# Nanobody mutations at the FliS interface

The target was the flagellar export chaperone FliS from Pelagibius.

Target sequence: MTQSYNALSAYKAASKMVSSLGAVVLLYDAMIKEVAEAKTAIEEGRIEDRFNATQKACKILVGLQSHLDFDKGGDVSLMLDQFYHTIFRDLQQVNMKNSAKGCDEIITALSEVRTSWSELAKNEQRTGSADGKPRQAQAAQEPEKPVDISSLTLSI

Starting nanobody, numbered sequentially along the chain: EVQLVESGGGLVQPGGSLRLSCAASGFTFSDYSMSWVRQAPGKGLEWIGTILRSGIPLYNPSLKSLVTISRDNSKNTLYLQMNSLRAEDTATYYCAAAKIFIPGLSYLNADYWGQGTTVTVSS

A model of the two together, with the target as the first chain:
Amino acid sequence: MTQSYNALSAYKAASKMVSSLGAVVLLYDAMIKEVAEAKTAIEEGRIEDRFNATQKACKILVGLQSHLDFDKGGDVSLMLDQFYHTIFRDLQQVNMKNSAKGCDEIITALSEVRTSWSELAKNEQRTGSADGKPRQAQAAQEPEKPVDISSLTLSI
Amino acid sequence: EVQLVESGGGLVQPGGSLRLSCAASGFTFSDYSMSWVRQAPGKGLEWIGTILRSGIPLYNPSLKSLVTISRDNSKNTLYLQMNSLRAEDTATYYCAAAKIFIPGLSYLNADYWGQGTTVTVSS
């Protein structure tokens, strides 16, 4: 079964921001960092800092969601869209309930999906060299700086 | 020995509801994403949904209004609640476990499969 290869192509097709899978991992790491900052702010009673951190996480999330390619990504794009909608709702609940536990749950969920992207990025590097041809992800990773990070920082 | 055992299948009238269970043993259940997949007679596999380790469920959009997936990590059990059942929901229902979640494709990357439970919806 070519599940891992098909999954890699489907993940890459799911985002209109065609760059390396590693760039997507960095965006997940940025979201996780902001949710962790929101948790710290909650624990220290800093309400404005909580809101600012959740807002930054929301901007990254909206960027990822808005760049989904439903035509090429198919079911992967549909499922990522469901996931991002759920995380967006949960971020609003963190603000409504001032919930540090909510932050932990979001971090856990983001980390789980981040692991999937990271494992596919590792497999891409290993399997992409097997036939001697660059894979799409390898080519996207080589040409220049990961443009998708710049375009996903919508607040700047 | 790893086992996934589905139960709760049977005959149900149209419009009825049914709750399926999938009991897991032989692996660390909480480390796995869990999926429900069905196969109607003469048809291929149809993905119903996947519940992440965190408990976030993701559904096949065509089935989203009809089903609810949940898990109880303390009981190593996956659940599927189906409502407003129709004859076209007649199928064998399988659970599957995957350590690496891939949205929409986790059942194709499953490490373990159950043997299935049959649901028949008929008058």
């Amino acid at each position: 079964m070519t599940q891992s290869y098909n999954a890699l192509s489907a993940y890459k097709a799911a985002s209109k921001m065609v760059s390396s899978l590693g760039a997507v991992v960095l965006l997940y790491d940025a979201m996780i960092k902001e949710v962790a900052e929101a948790k710290t702010a909650i624990e220290e009673g800093r309400i404005e800092d909580r809101f600012n951190a959740t807002q930054k996480a929301c901007k990254i999330l909206v960027g990822l969601q808005s760049h989904l390619d439903f035509d090429k990504g198919g079911d992967v794009s549909l499922m990522l869209d469901q996931f991002y909608h759920t995380i967006f709702r949960d971020l609003q609940q963190v603000n409504m309930k001032n919930s540090a536990k909510g932050c932990d749950e979001i971090i856990t969920a983001l980390s789980e999906v981040r692991t999937s992207w990271s494992e596919l990025a590792k497999n891409e590097q290993r399997t992409g060299s097997a036939d001697g041809k660059p894979r799409q992800a390898q080519a996207a990773q080589e040409p220049e700086k990961p443009v998708d990070i710049s375009s996903l920082t919508l607040s700047i | 020995e790893v086992q996934l055992v589905e139960s709760g299948g049977g005959l149900v009238q149209p419009g009825g509801s049914l709750r399926l269970s999938c009991a897991a043993s032989g692996f660390t259940f909480s480390d796995y994403s869990m999926s429900w997949v069905r196969q109607a007679p003469g048809k291929g596999l149809e993905w119903i949904g996947t519940i992440l380790r965190s408990g976030i469920p993701l559904y096949n959009p065509s089935l989203k209004s009809l089903v609810t997936i949940s898990r109880d990590n303390s009981k190593n059990t996956l659940y599927l609640q189906m409502n407003s059942l129709r004859a076209e929901d007649t199928a064998t229902y399988y659970c599957a476990a995957a350590k690496i979640f891939i949205p929409g494709l986790s059942y194709l990357n499953a490490d373990y499969w159950g043997q299935g439970t049959t649901v028949t919806v008929s008058s």

All structures and binding effects described here were computed, and none was measured.

## CDR3 position 103 and CDR1

The first step combined two binder mutations, Ser33 to Arg in CDR1 and Pro103 to Met in CDR3. Ser33 had only grazed target Glu112, while Pro103 had rested against target Tyr11 and Met79. Predicted binding was essentially unchanged, and the starting design remained the running best. In a shifted pose, Arg33 formed a salt bridge with Glu112, and Met103 added contacts with target Leu80 and Val113 and a backbone hydrogen bond to Tyr11. The contacts did not explain the absence of a gain.

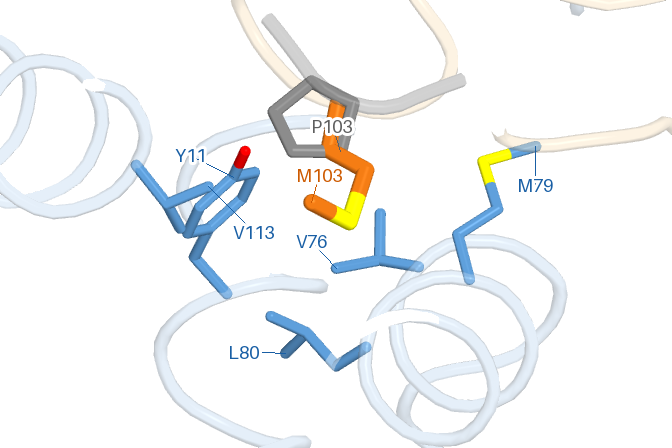
Pro103 to Met near target Tyr11, Met79, Leu80 and Val113, with the old binder laid onto the new pose (old side chain gray, new one orange, target residues blue). These views use one predicted model apiece and draw its polar contacts as dashes; a bond that most other predictions lack is treated as absent in the text.

The second step changed only binder Pro103 to Phe, again replacing the proline that lay against target Tyr11 and Met79. This mutation was favored by the calculation and entered the running best. Phe103 kept both contacts, reached target Val76, Leu80 and Val113, and hydrogen-bonded to Tyr11 through its backbone, although binder Ile100 lost its packing against target Glu119 as the pose moved. The larger nonpolar side chain probably filled a hydrophobic patch that proline had only partly covered.

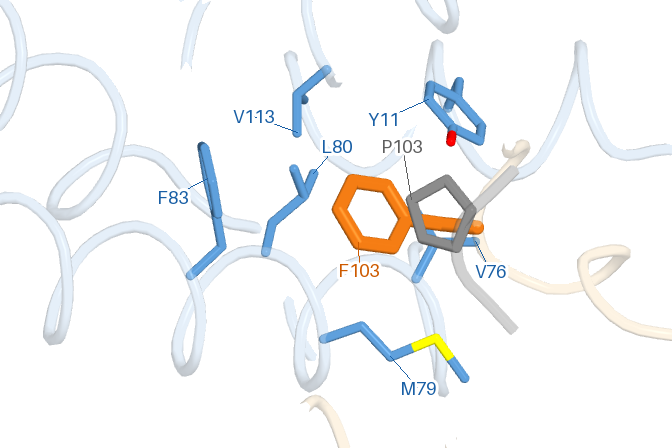
Pro103 to Phe among target Tyr11, Val76, Met79, Leu80 and Val113, with the old binder laid onto the new pose.

Next, binder Phe103 to Leu removed the aromatic ring from that patch. The mutation was predicted to be neutral, and Phe103 was retained. Leu103 touched target Met79 and Leu80, and its backbone bonded to target Ser116 in place of Tyr11. An aliphatic side chain could apparently serve here, even without the bond to Tyr11.

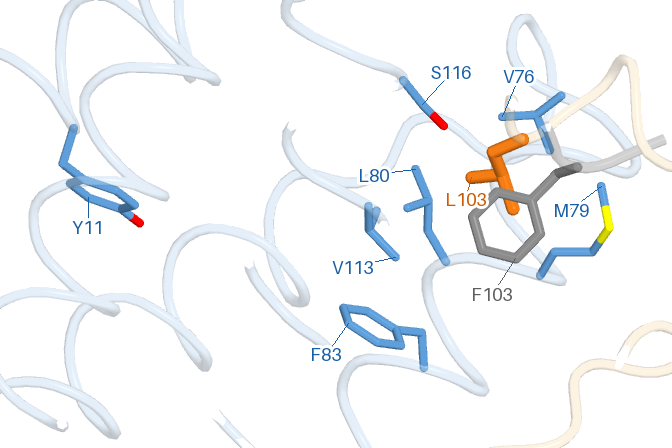
Phe103 to Leu, with target Tyr11, Met79, Leu80 and Ser116.

In CDR1, Ser33 to Thr added a methyl group to the binder residue lying at the margin of target Glu112. The variant performed on a par with the running best in silico and was not kept. Thr33 formed a hydrogen bond to Glu112, but such a bond may do little more than repay the cost of displacing water from the two polar groups.

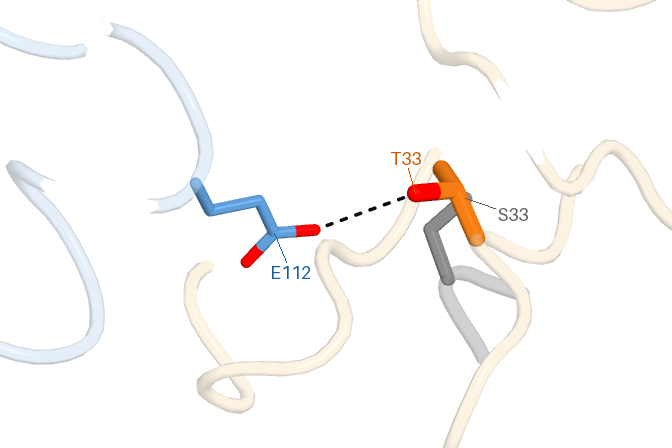
Ser33 to Thr beside target Glu112.

The fifth step, binder Phe103 to Met, replaced the ring contacting target Tyr11, Val76, Met79, Leu80 and Val113. It was predicted to be tolerated without benefit, so Phe103 stayed. Met103 preserved these contacts except Val76, while binder Leu58 slipped off target Gln82. Methionine thus seemed an adequate hydrophobic filler, which raised the possibility that Arg33 had offset a gain in the first step.

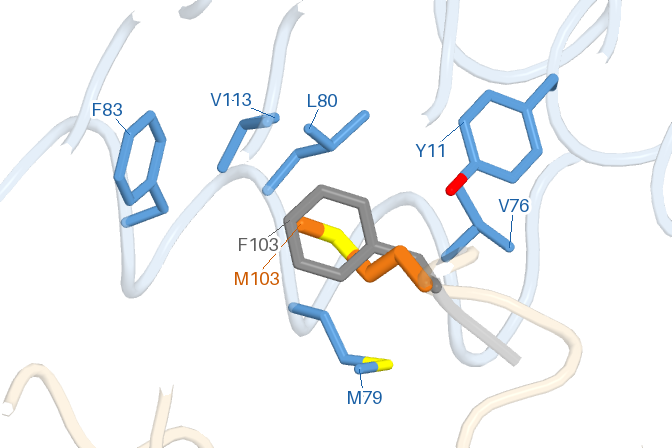
Phe103 to Met, with target Tyr11, Val76, Met79, Leu80 and Val113.

## CDR2 against target Phe83

Binder Ile56 to Thr placed a smaller, polar residue where isoleucine had lain against target Phe83 and Thr86. Predicted binding was reduced, and the running best kept Ile56. Thr56 still met Thr86 but no longer packed against Phe83, so the likely cost was lost nonpolar contact with that aromatic ring.

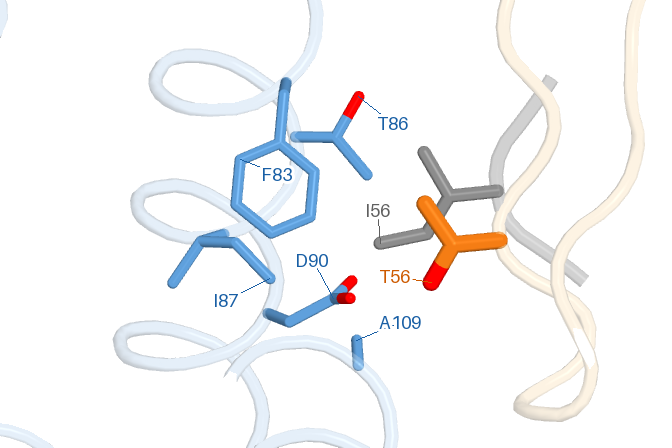
Ile56 to Thr near target Phe83, Thr86 and Ile87.

The following step, binder Leu52 to Trp, enlarged a side chain that sat against target Phe83 and Glu112. The calculation strongly disfavored it, and Leu52 was retained. The variant could not be placed reliably on the target, leaving its contacts unknown. One plausible reading was that the bulky indole did not fit the space occupied by leucine.

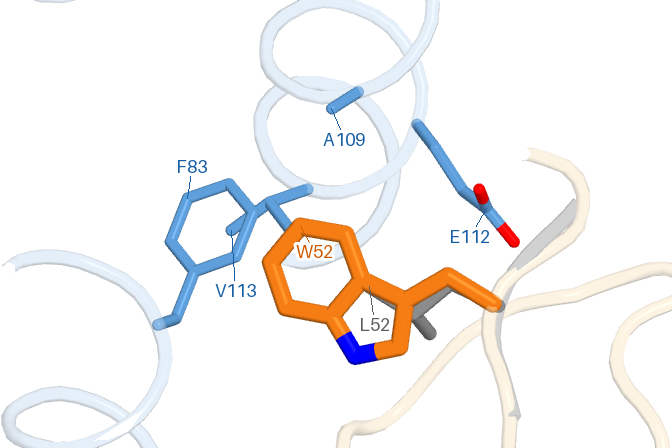
Leu52 to Trp, with the variant laid onto the earlier design's pose beside target Phe83, Ala109, Glu112 and Val113.

## The CDR3 flanks and CDR2 position 58

Binder Leu108 to Ser exchanged a hydrophobic CDR3 residue, which had contacted Ile149 near the target's C-terminus, for a small polar one. The variant outperformed the running best in silico and replaced it. Ser108 made only glancing contact with target Pro143, but the pose shifted and binder Trp113 came against target Pro146. The gain may have reflected a different placement of the target's tail more than any interaction of the serine itself.

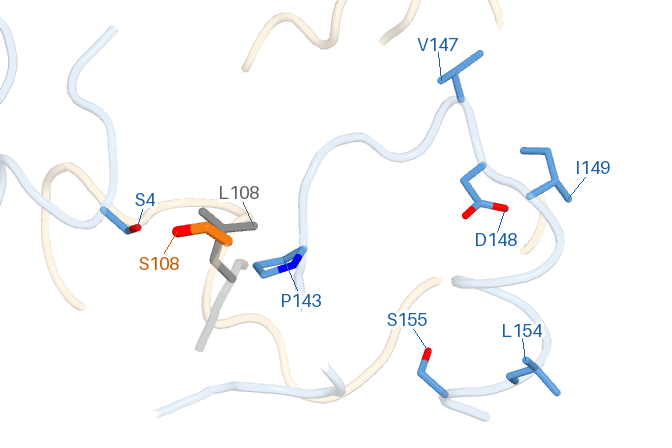
Leu108 to Ser, with target Pro143, Val147 and Ile149.

With Phe103 and Ser108 in place, binder Ile100 to Val shortened a side chain that, in this design, again leaned on target Glu119. Predicted binding stayed about level, and the mutation was not carried forward. Val100 only brushed target Thr115 and Glu119, and binder Trp113 left target Pro146. Neither the packing at position 100 nor the tryptophan contact therefore appeared decisive.

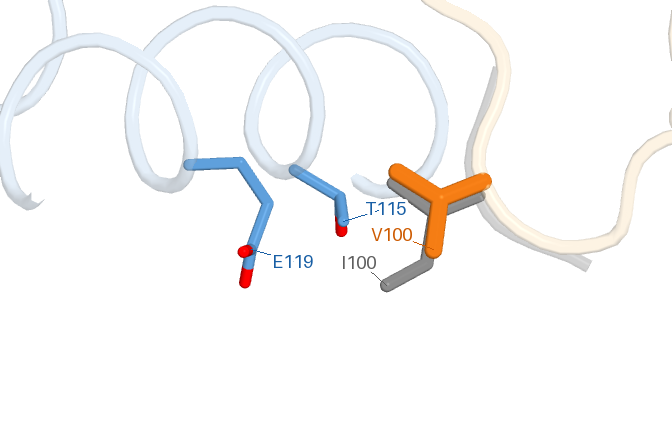
Ile100 to Val beside target Thr115 and Glu119.

The tenth step paired binder Leu58 to Phe in CDR2 with Gly104 to Asn in CDR3. Leu58 had contacted target Gln82 and Phe83, whereas Gly104 had scarcely reached target Gln3 and Val76. The pair was predicted to be deleterious and was dropped. Phe58 kept only Phe83, and Asn104 met target Met79. Elsewhere, binder Leu52 lost contact with Phe83, binder Phe101 left Met79, and the backbone of binder Tyr59 lost its hydrogen bond to Gln82. Either added bulk or the loss of glycine's flexibility could have disturbed these neighbors, and the two effects were not separated.

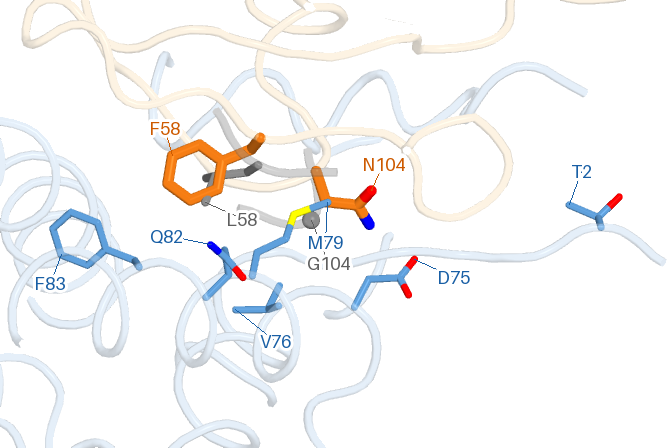
Leu58 to Phe and Gly104 to Asn, with target Val76, Met79, Gln82 and Phe83.

## CDR3 around target Met79 and the target's termini

Binder Phe103 to Pro was then combined with Ser108 to Tyr. Phe103 had spanned the hydrophobic patch around target Met79 and Leu80, and Ser108 had lain just within reach of target Pro143. This combination was predicted to be severely damaging, and the running best stood. Pro103 touched only target Tyr11 and Met79, and Tyr108 found no stable partner, although binder Leu58 gained contact with Met79. Uncovering the patch probably contributed, and renewed bulk at position 108 may have added to the loss.

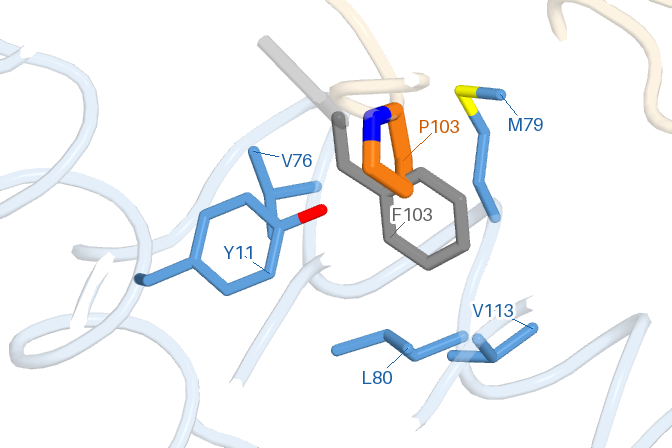
Phe103 to Pro, with target Tyr11, Val76, Met79, Leu80 and Val113.

The twelfth step repeated binder Phe103 to Met at the same patch, now in the presence of Ser108. The calculation favored neither residue, so Phe103 remained. Met103 again held the phenylalanine's contacts apart from target Val76, while binder Leu58, Phe101 and Trp113 parted from target Gln82, Met79 and Pro146, respectively. Covering the patch seemed to matter more than keeping those surrounding contacts.

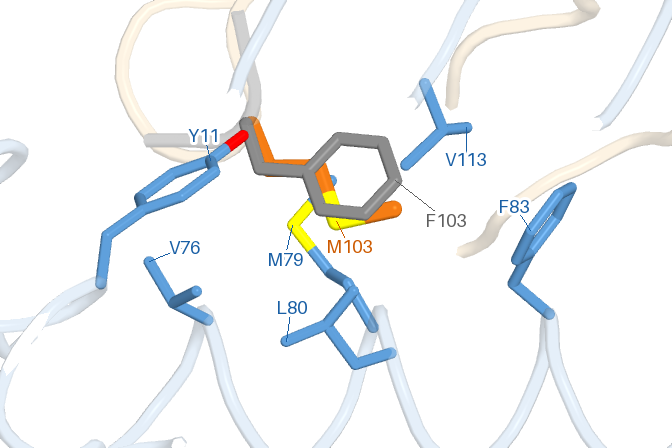
Phe103 to Met amid target Tyr11, Val76, Met79, Leu80, Phe83 and Val113.

Another step joined binder Phe103 to Pro with Ser106 to Tyr, altering both the ring in the hydrophobic patch and a serine that lightly touched target Met79. The variant underperformed in silico and was set aside. Pro103 again reached only target Tyr11 and Met79, and binder Ile102 lost its contact with Tyr11. Tyr106 lay against Met79 and target Asp75 and hydrogen-bonded to the Asp75 backbone. These additions apparently could not make up for the poorly filled patch.

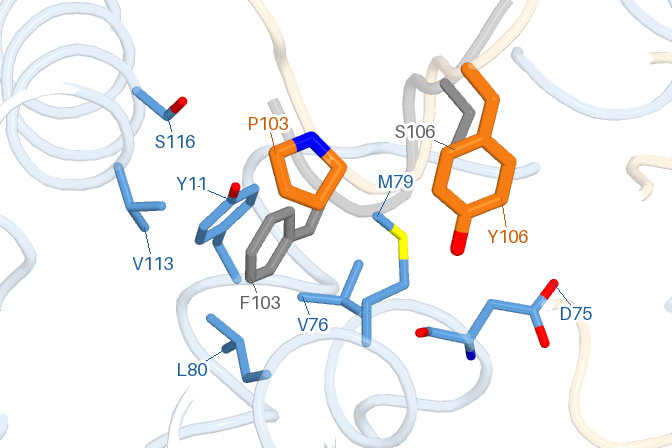
Phe103 to Pro and Ser106 to Tyr, with target Tyr11, Asp75, Met79 and Leu80.

Binder Ser106 to Arg, made alone, introduced a positive charge at the same position on the edge of target Met79. It was predicted to be neutral and was not adopted. Arg106 formed a salt bridge with target Asp75, and the backbone hydrogen bond of binder Phe103 switched from target Tyr11 to Ser116. Binder Leu58 and Ile102 lost their respective contacts with target Gln82 and Tyr11. Those losses, or the cost of desolvating the charges, may have cancelled the value of the ion pair.

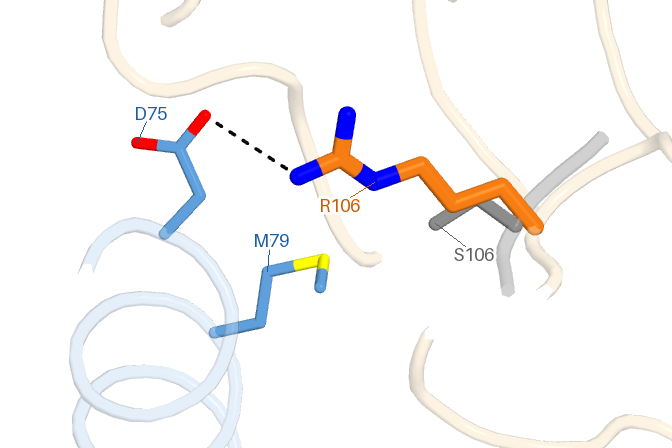
Ser106 to Arg beside target Asp75 and Met79.

The fifteenth step combined binder Leu105 to Gly with Ser106 to Tyr. Leu105 had rested on Ser4 and Ala7 near the target's N-terminus, and Ser106 had skimmed target Met79. Predicted binding was improved, and both mutations entered the running best. Gly105 and Tyr106 made only faint contact with target Tyr5 and Met79, respectively. In the shifted pose, binder Tyr107 settled against target Val147, while binder Phe101 and Trp113 left target Met79 and Pro146. The new residues' own contacts did not explain the gain. A rearranged loop was a possible cause, but neither mutation could be credited alone.

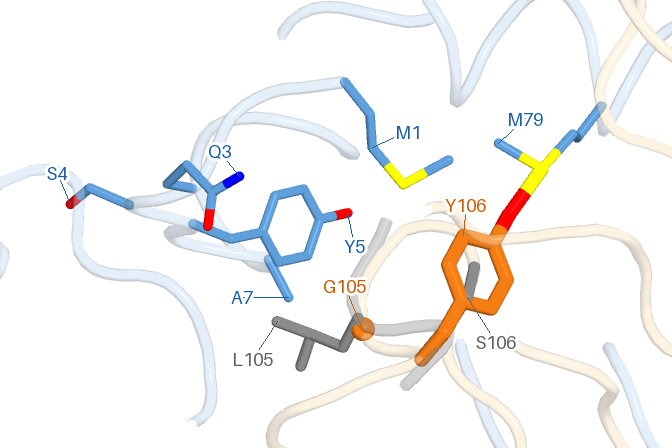
Leu105 to Gly and Ser106 to Tyr, with target Ser4, Tyr5, Ala7 and Met79.

## The interface as a whole

The best design overall carried Pro103 to Phe, Leu105 to Gly, Ser106 to Tyr and Leu108 to Ser, all in CDR3. It far outperformed the starting nanobody in silico, although its interface was predicted with only moderate confidence.

Final sequence: EVQLVESGGGLVQPGGSLRLSCAASGFTFSDYSMSWVRQAPGKGLEWIGTILRSGIPLYNPSLKSLVTISRDNSKNTLYLQMNSLRAEDTATYYCAAAKIFIFGGYYSNADYWGQGTTVTVSS

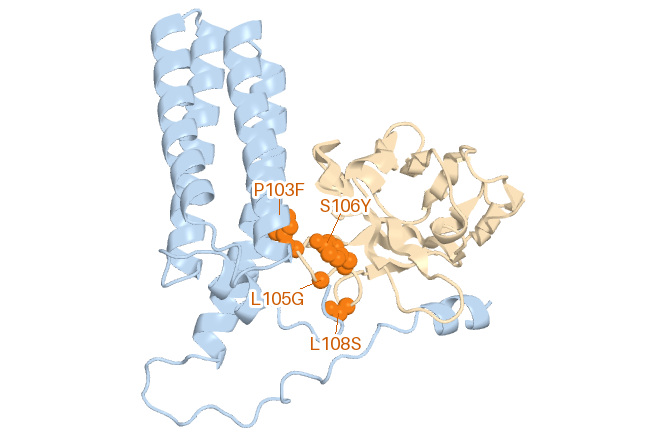
The whole final complex, with the target pale blue, the binder pale orange and the side chains that differ from the start as orange spheres.

The predictions favored a sizeable hydrophobic side chain at binder position 103, facing the patch formed by target Tyr11, Val76, Met79, Leu80 and Val113. Phe, Leu and Met served about equally, whereas Pro was poorer. In CDR2 they favored the aliphatic Leu52 and Ile56 against target Phe83, with less direct support for Leu58. The final model also held binder Arg53 in a salt bridge with target Glu112, and backbone hydrogen bonds from binder Tyr59 and Phe101 to target Gln82 and Ser116, but these binder residues were never mutated.

Toward the target's termini, the predictions favored a small residue, Ser, at binder position 108, and Gly105 together with Tyr106. New salt bridges or hydrogen bonds from binder positions 33 and 106 to target Glu112 or Asp75 brought no evident predicted gain. The calculation argued against Trp at binder position 52, a smaller polar residue at 56, Pro at 103, and the pairing of Phe58 with Asn104.